Student: Which surface of Acanthamoeba castellanii profilin-1B does this antibody Fv cover?

The target sequence: SWQTYVDTNLVGTGAVTQAAILGLDGNTWATSAGFAVTPAQGTTLAGAFNNADAIRAGGFDLAGVHYVTLRADDRSIYGKKGAAGVITVKTSKAILVGVYNEKIQPGTAANVVEKLADYLIGQGF

The starting Fv: VH: QVQLVQSGAEVKKPGASVKVSCKAFGYTFTDDFIHWVRQAPGQGLEWVGWINPDSGKTNYAQKFQGRVTMTRDTSISTAYMELSRLRSDDTAVYYCARARAESIAFDIWGQGTMVTVSS VL: DIQMTQSPSSVSASVGDRVTIACRASESIDNYLNWYQQRPGKAPQLLIYAASSLHSGVPSRFSGSGSGTDFTLTINSLQPEDFATYYCQQSYRSTHTFGGGTKLEIK

The two are predicted to dock like this:
Amino acid sequence: SWQTYVDTNLVGTGAVTQAAILGLDGNTWATSAGFAVTPAQGTTLAGAFNNADAIRAGGFDLAGVHYVTLRADDRSIYGKKGAAGVITVKTSKAILVGVYNEKIQPGTAANVVEKLADYLIGQGF
Amino acid sequence: QVQLVQSGAEVKKPGASVKVSCKAFGYTFTDDFIHWVRQAPGQGLEWVGWINPDSGKTNYAQKFQGRVTMTRDTSISTAYMELSRLRSDDTAVYYCARARAESIAFDIWGQGTMVTVSS
Amino acid sequence: DIQMTQSPSSVSASVGDRVTIACRASESIDNYLNWYQQRPGKAPQLLIYAASSLHSGVPSRFSGSGSGTDFTLTINSLQPEDFATYYCQQSYRSTHTFGGGTKLEIK
């Protein structure tokens, strides 16, 4: 299930503190406890993979947190708030979201989220 | 009810081709992948390849490259596997199976199609 | 291709026994390992995915464990319907491979 990926391959690694998997329409398919990406936030994030101008200019919100955009391309959008941040990666089926706090190196979080994306993409998704 | 229904048994001579069909019921055919797996009499399971019914994209096990072609017809929710230049060691039951992205596991299997290759 | 080695190739057991089947991958496959049950004359059926997640409708006497290269399937209280052949399968690479199977027979 999608929840198994969140619980085991994202949060269960210790490399992210919160995680979610969204459909390409921005709706939440699975999420970790207490992490709630709103439909409006999900739709904004999903659209940004096609055109990131707005989030490059003004950042983006997820689950009550505002992030400054560090990078954005058609596959990956990373955001930062202080020493914490968020890694988001799009596949043909889903958007993977992983949040890290100040105790976790950004590269560690990125590796975990990108690795799961690579897996899904390698399986043809 | 979600199910995959395959075409009937085939008897072929070496050098011929066989095309097995797999019709999907009870789910949106283009949402999930179709895998093909074969099993020679008294032997284990051997993965042949997959097709994405949405795009038509395929991936084949190295052993079958150049001899297998997987296709689909989305208008009738049907996947096909064609194996050419048959030889006696291709005798097997051929299964289709569904894999969904959320598990990448074969959660629904067809009933199997026996293909016998004999001279 | 990733080689999947199952052991034992067969096991004889009685109803009520606890049975453990091993599966080893030739390289790390993280938790991307599935287990299937095949009764004689039938198509395989999914038991466990992602090493330890039970597929819907699978009895709780079945459990899976492991990550990396070493995996086990455990049946805690064998029932008559559990006499079948069991296969592991890696789904880590885009080219999938199965173990050789373990036949579970009535003692």

Tutor: It covers the two terminal helices and the chain ends, from S1 to N9 and from K115 to F125, plus the loop residue K93. Target residues have no prefix, while binder residues carry H: or L: for the heavy or light chain, each numbered sequentially. All structures and effects on binding here are computed predictions, not laboratory measurements. Each variant is compared with the parent sequence, the best design up to that point.

Student: What does H:F33Y+H:I104M do?

Tutor: Predicted affinity is about unchanged, so neither edit is kept. H:F33 packs against G124 and F125, whereas tyrosine hydrogen-bonds to the backbone of Q123, G124 and F125. Methionine retains the contacts of H:I104 with Y119 and Q123 but loses F125. These exchanges may roughly cancel.

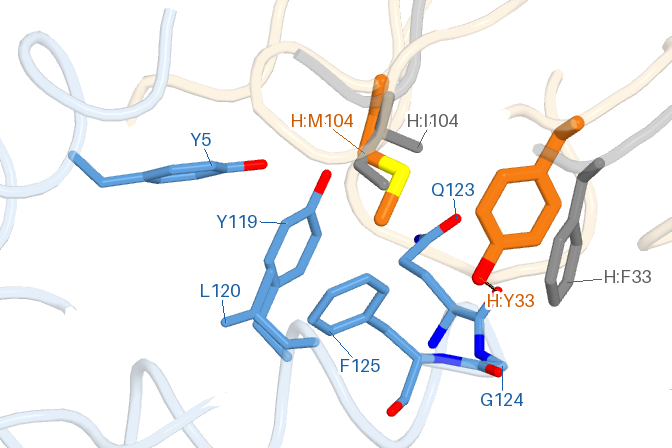
H:I104M+H:F33Y near Y119, Q123 and F125, with old side chains gray, new ones orange and target residues blue. These views use one predicted model apiece and draw its polar contacts as dashes; some don't hold up in repeat predictions, and the text doesn't count them.

Student: And H:W50Y+L:S53L+L:Y92N?

Tutor: Predicted affinity decreases sharply. In the parent sequence, H:W50 has no stable contact, L:S53 grazes T4, and the L:Y92 backbone hydrogen-bonds to Q123. The variant cannot be placed reliably, and those contacts do not explain the loss.

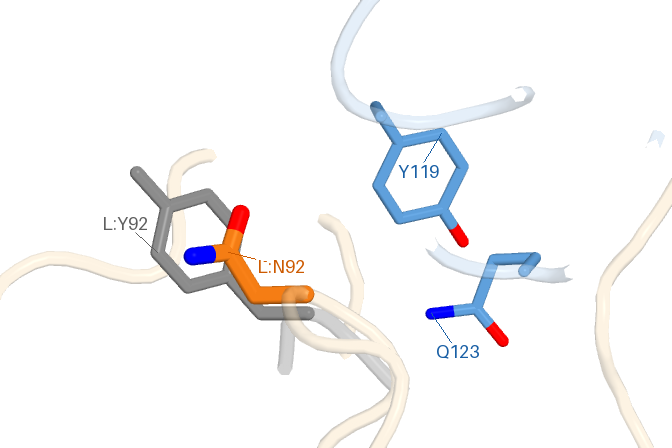
L:Y92N beside Y119 and Q123.

Student: What about H:E102Y+L:N31Y?

Tutor: There is a large decrease in predicted affinity. H:E102 normally lies against S1 and W2, and L:N31 hydrogen-bonds to N9. Bulky rings may fit poorly there, though the new pose is uncertain.

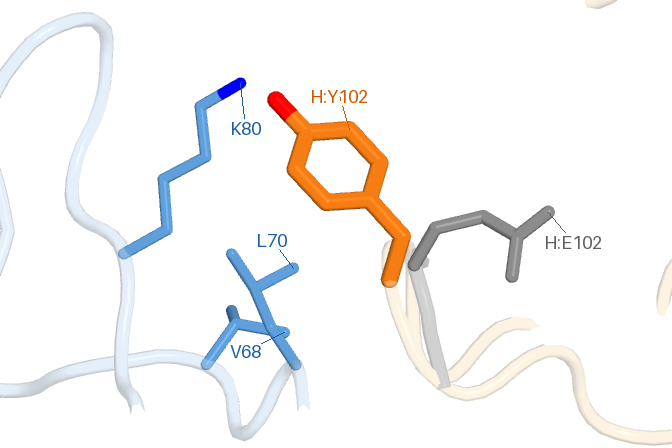
H:E102Y with V68, L70 and K80, the old binder overlaid on the new pose.

Student: How does H:D31W+L:Y49Q+L:R93S fare?

Tutor: Predicted affinity decreases steeply, with no dependable pose. H:D31 and L:R93 use their backbones to bond to K93 and Q123 respectively, while L:Y49 bonds to the S1 backbone and rests on T4. Losing that ring could matter, but the edits are not separated.

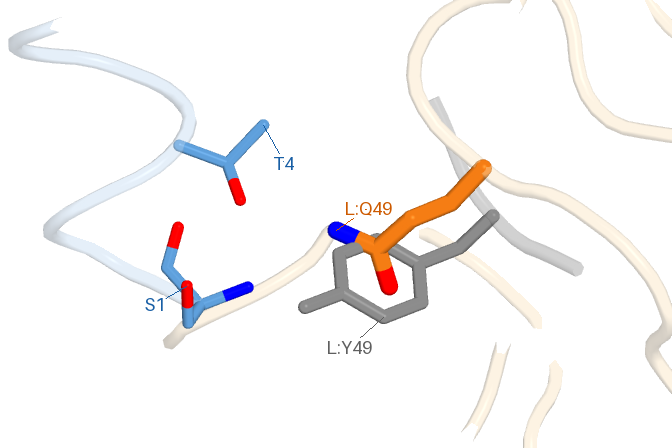
L:Y49Q beside S1 and T4.

Student: What comes of H:F33Y+L:D30N+L:N31S?

Tutor: Predicted affinity decreases, and the binding geometry is unclear. Asparagine removes the charge behind the L:D30 salt bridge to K115, and serine may be too short to reach N9. H:F33Y is tolerated alongside H:I104M, which casts suspicion on the light-chain edits.

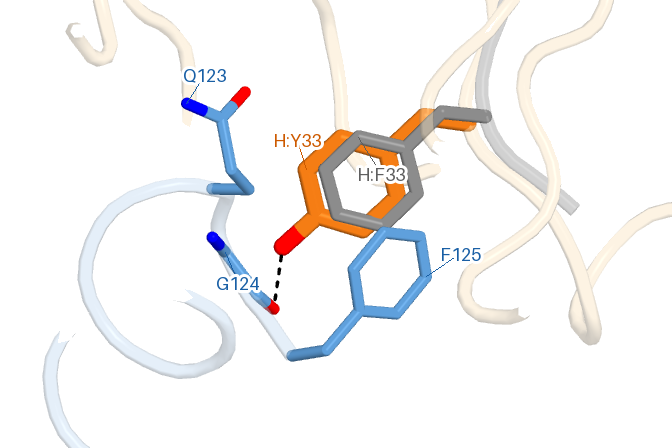
H:F33Y near Q123, G124 and F125.

Student: And H:A101F alone?

Tutor: It greatly decreases predicted affinity. The alanine tucks against W2 and F125 while its backbone bonds to Y5. A phenyl ring plausibly crowds that spot, though there is no trustworthy pose to confirm it.

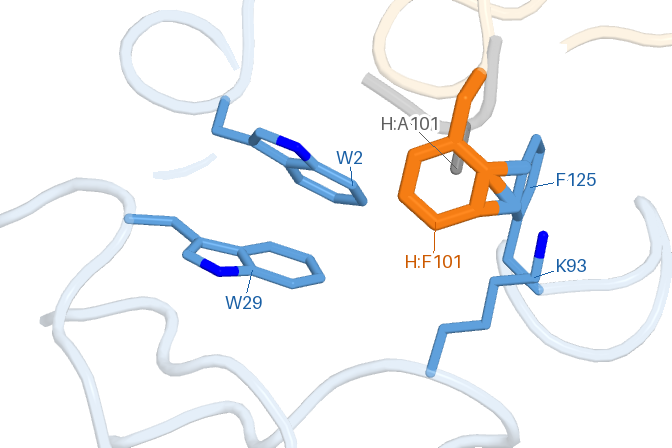
H:A101F among W2, W29, K93 and F125.

Student: What happens with H:A101M+H:I104M+L:S94G?

Tutor: Predicted affinity decreases heavily, leaving the placement in doubt. Enlarging H:A101 is again a likely cause. L:S94 only brushes G122 and Q123, but glycine could also loosen its loop.

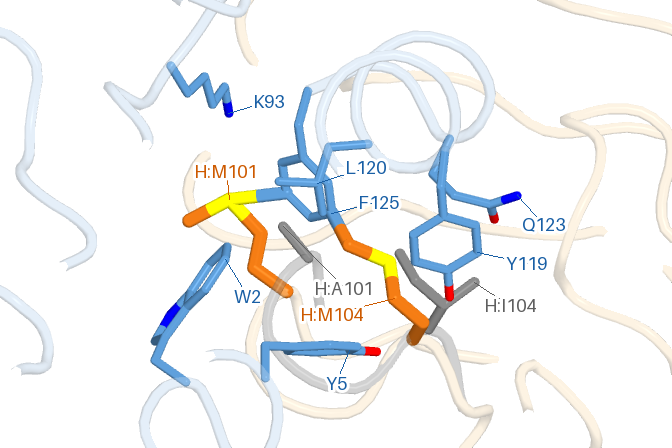
H:A101M+H:I104M near W2, Y119 and F125.

Student: How about H:F33Y+H:S103D+H:I104M?

Tutor: The decrease in predicted affinity is large. The other two edits are neutral as a pair, so H:S103D is implicated in this combination. The serine lightly touches S1 and Y5, where a carboxylate may be costly to shield from water. Its new contacts are uncertain.

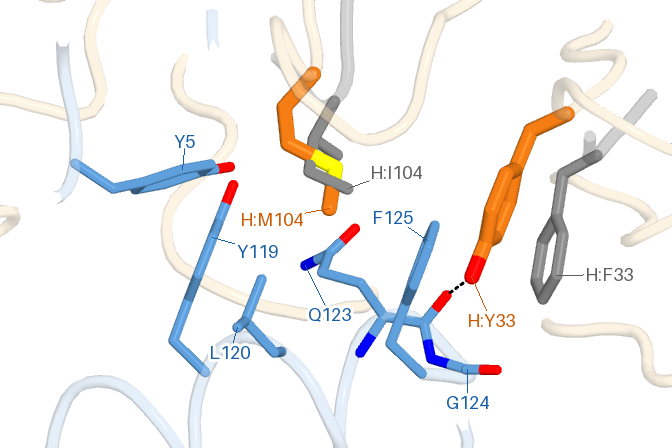
H:I104M+H:F33Y with Y5, Y119, Q123 and F125.

Student: And H:A101V+H:E102M+L:Y32F?

Tutor: Predicted affinity decreases strongly, and no convincing pose emerges. Both heavy-chain edits alter residues lying against W2, while phenylalanine lacks the hydroxyl that L:Y32 can offer N9. Any of the three could contribute.

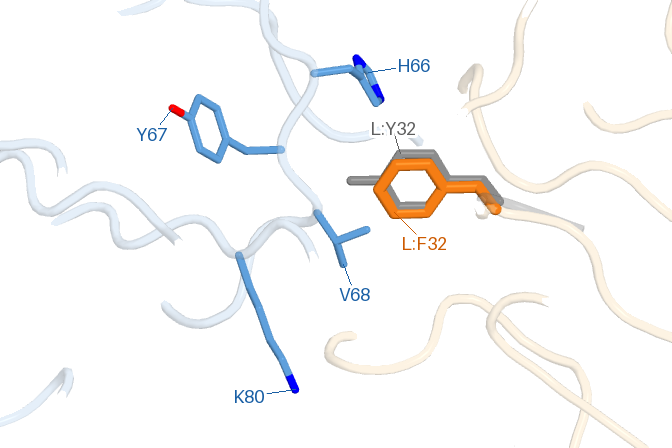
L:Y32F with H66, Y67, V68 and K80, the old binder overlaid on the new pose.

Student: What does H:E102K do by itself?

Tutor: Predicted affinity decreases sharply. The glutamate packs against S1 and W2 and forms a backbone-to-backbone hydrogen bond with S1. Negative charge may suit the target's amino terminus, which lysine would repel, but the variant has no settled pose.

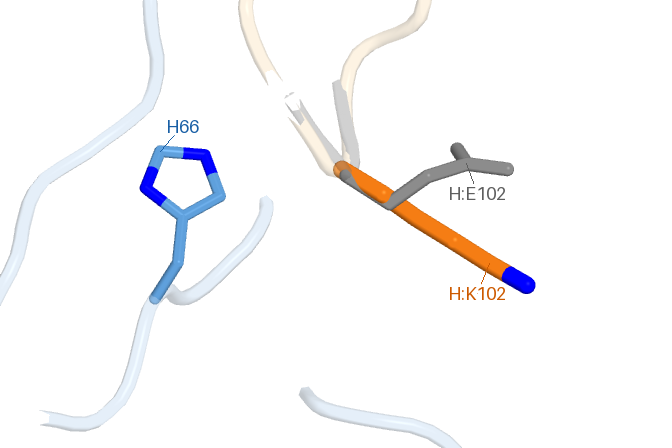
H:E102K with H66, the old binder overlaid on the new pose.

Student: And H:I104N?

Tutor: This also brings a large decrease in predicted affinity, with unreliable placement. Isoleucine sits against Y119, Q123 and F125, and a small polar amide is probably a poor partner for those two aromatic rings.

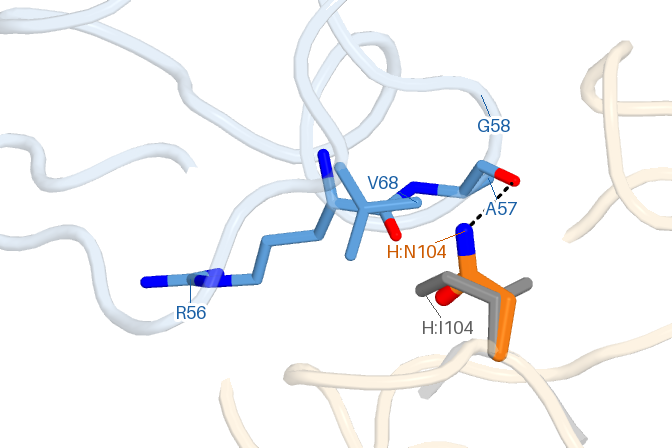
H:I104N with R56, A57, G58 and V68, the old binder overlaid on the new pose.

Student: What about L:S94N?

Tutor: Predicted affinity decreases. Serine skims G122 and Q123, whereas asparagine gains a hydrogen bond to the G122 backbone. The contacts do not explain the result, a reminder that an extra bond need not be a net gain.

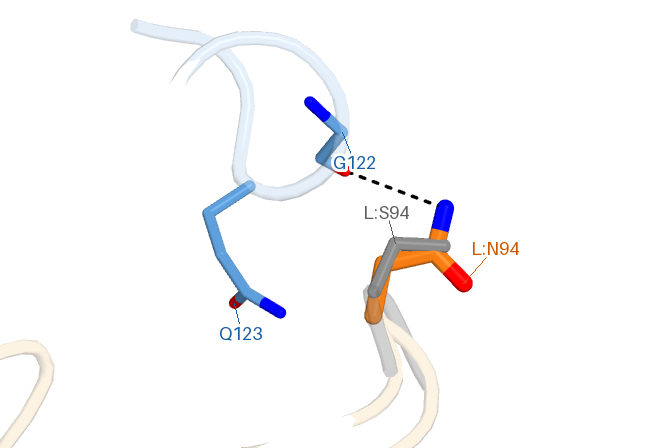
L:S94N beside G122 and Q123.

Student: How does H:I104M+L:T95R fare?

Tutor: Predicted affinity increases, and this becomes the parent sequence. Methionine holds Y119 and Q123 but gives up F125, while neither residue at L:95 makes a lasting contact. Elsewhere, H:W50 now packs against Q123, H:N52 bonds to the G124 backbone, and K93 trades its bond with H:D31 for a salt bridge with H:D54. The arginine might act indirectly, but neither edit is isolated.

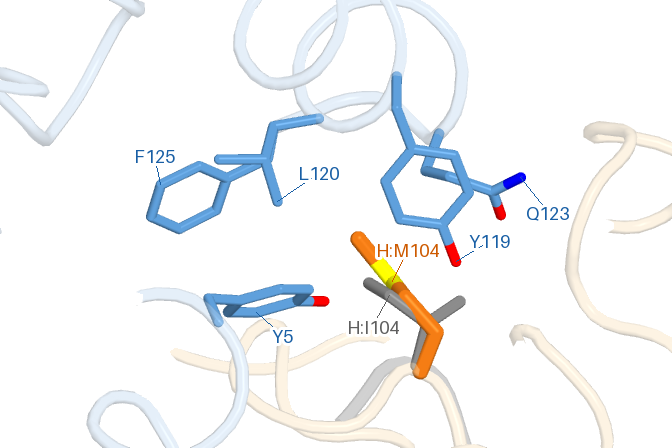
H:I104M among Y5, Y119, L120, Q123 and F125.

Student: What follows from H:D54Y+H:E102Y+L:Y32Q?

Tutor: Predicted affinity decreases greatly, without a credible pose. The edits remove the charge paired with K93, the glutamate beside S1 and W2, and the ring that meets N9 and Y119. Several anchors may fail together.

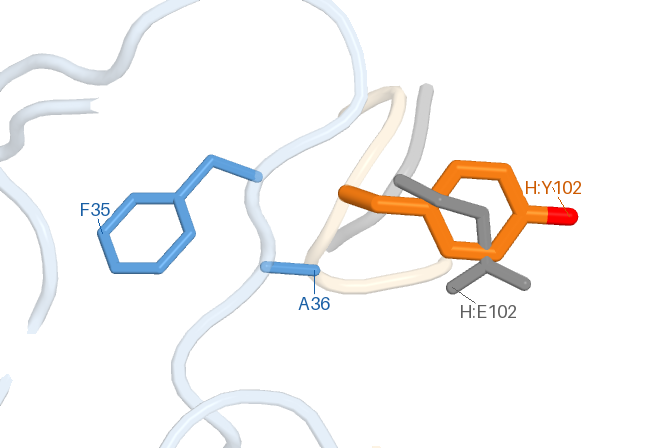
H:E102Y with F35 and A36, the old binder overlaid on the new pose.

Student: And L:S91A?

Tutor: It increases predicted affinity and joins the parent sequence. Before and after, this position bonds to Y119 and Q123 through its backbone, so the contacts offer no explanation. Perhaps a methyl group is easier to bury beside Y119 than a hydroxyl.

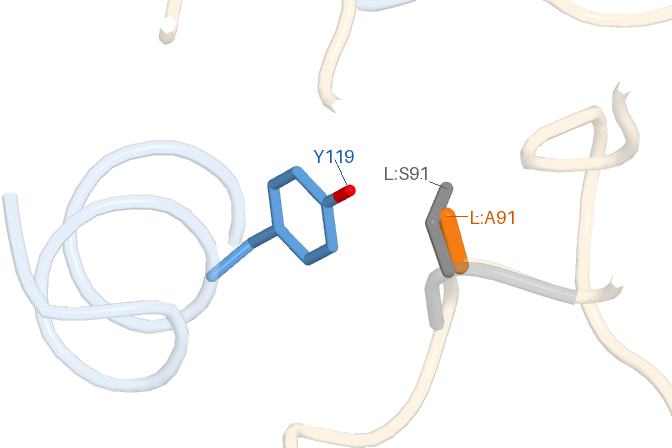
L:S91A beside Y119.

Student: What is the effect of L:D30N alone?

Tutor: Predicted affinity decreases steeply. The K115 salt bridge disappears, the asparagine merely grazes N9, and H:F33 loses its packing against F125. Since aspartate and asparagine are similar in size, the charge appears to be what matters.

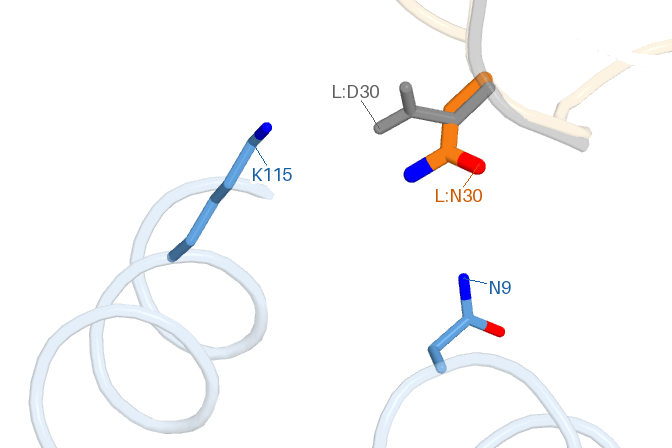
L:D30N near N9 and K115.

Student: How about H:T30E+H:A101I+L:Y92W?

Tutor: A large decrease in predicted affinity results, and the pose is doubtful. In the parent sequence, H:T30 and L:Y92 make backbone bonds to K93 and Q123 respectively. Isoleucine at H:101 may crowd W2 and F125, although the other edits could share the blame.

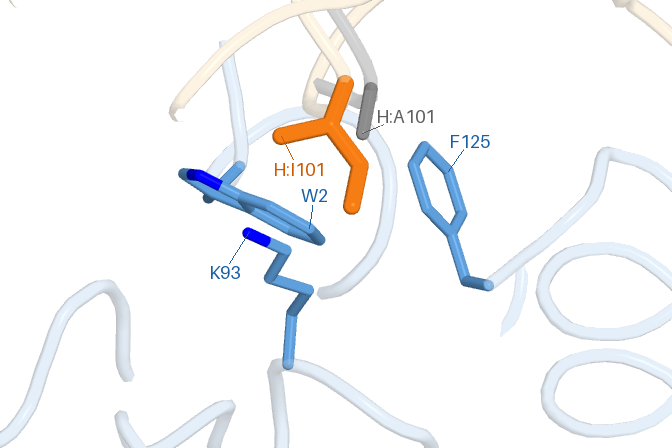
H:A101I among W2, K93 and F125.

Student: What does H:F33N+H:S55N+H:F106L do?

Tutor: Predicted affinity increases, so all three edits enter the parent sequence. Where H:F33 packs against Q123, G124 and F125, asparagine bonds to the Q123 backbone and still touches F125. H:55 and H:106 have no stable target contact before or after. H:M104 gains L120, and K93 loses its H:D54 salt bridge but gains packing with H:A101 and a bond to the H:D31 backbone. An amide may suit the target's exposed backbone, but the credit belongs to the set.

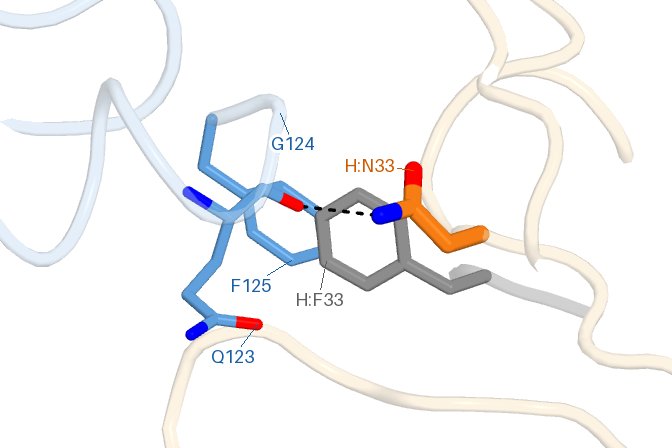
H:F33N beside Q123, G124 and F125.

Student: And H:A101F+H:M104I+L:Y32S?

Tutor: Predicted affinity decreases sharply. Phenylalanine adds contacts with W29, A94 and L120, while isoleucine loses L120. Serine gives up the N9 bond and scarcely reaches Y119, and L:N31 loses N9 too. The extra packing may represent crowding, or simply fail to repay these losses.

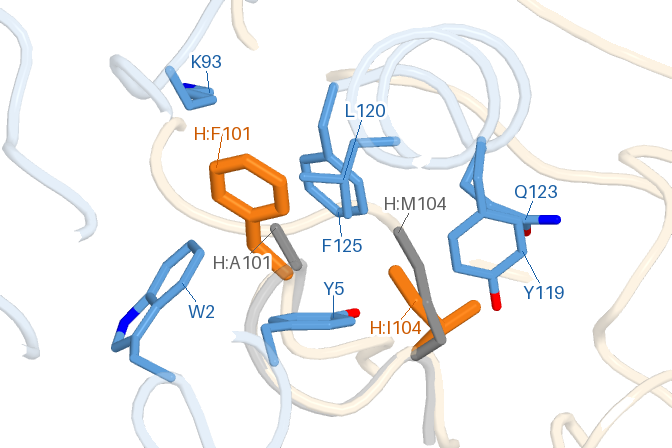
H:A101F+H:M104I near W2, K93, Y119, L120 and F125.

Student: Which design is best overall?

Tutor: The one carrying H:F33N+H:S55N+H:I104M+H:F106L+L:S91A+L:T95R. Its predicted affinity is far higher than at the start, and its interface is confidently modelled.

Its sequence: VH: QVQLVQSGAEVKKPGASVKVSCKAFGYTFTDDNIHWVRQAPGQGLEWVGWINPDNGKTNYAQKFQGRVTMTRDTSISTAYMELSRLRSDDTAVYYCARARAESMALDIWGQGTMVTVSS VL: DIQMTQSPSSVSASVGDRVTIACRASESIDNYLNWYQQRPGKAPQLLIYAASSLHSGVPSRFSGSGSGTDFTLTINSLQPEDFATYYCQQAYRSRHTFGGGTKLEIK

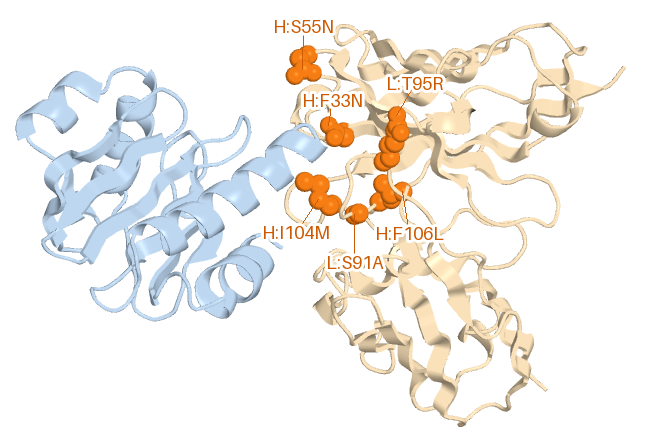
The whole final complex, with the target pale blue, the binder pale orange and side chains that differ from the start as orange spheres.

Student: So what does this target want from a binder?

Tutor: At the centre, the predictions favor a small alanine at H:101 against W2 and F125, and a nonpolar side chain at H:104, methionine in the best design, against Y119, L120, Q123 and F125. They favor two acidic residues, H:E102 at the amino terminus and L:D30 opposite K115, each supported by a single-edit variant.

Around these, the best design keeps L:N31 and L:Y32 bonded to N9, and L:Y49 against S1. It surrounds Q123 with H:N33, H:W50, L:H96 and the backbone of L:A91 through L:R93. Alanine is favored over serine at L:91, while the separate contributions of the other side chains here are less certain.

The predictions argue against enlarging H:A101, putting a polar amide at H:104, reversing the charge of H:E102 or neutralizing L:D30. They also disfavor aspartate at H:103 and asparagine at L:94, even though the latter adds a hydrogen bond.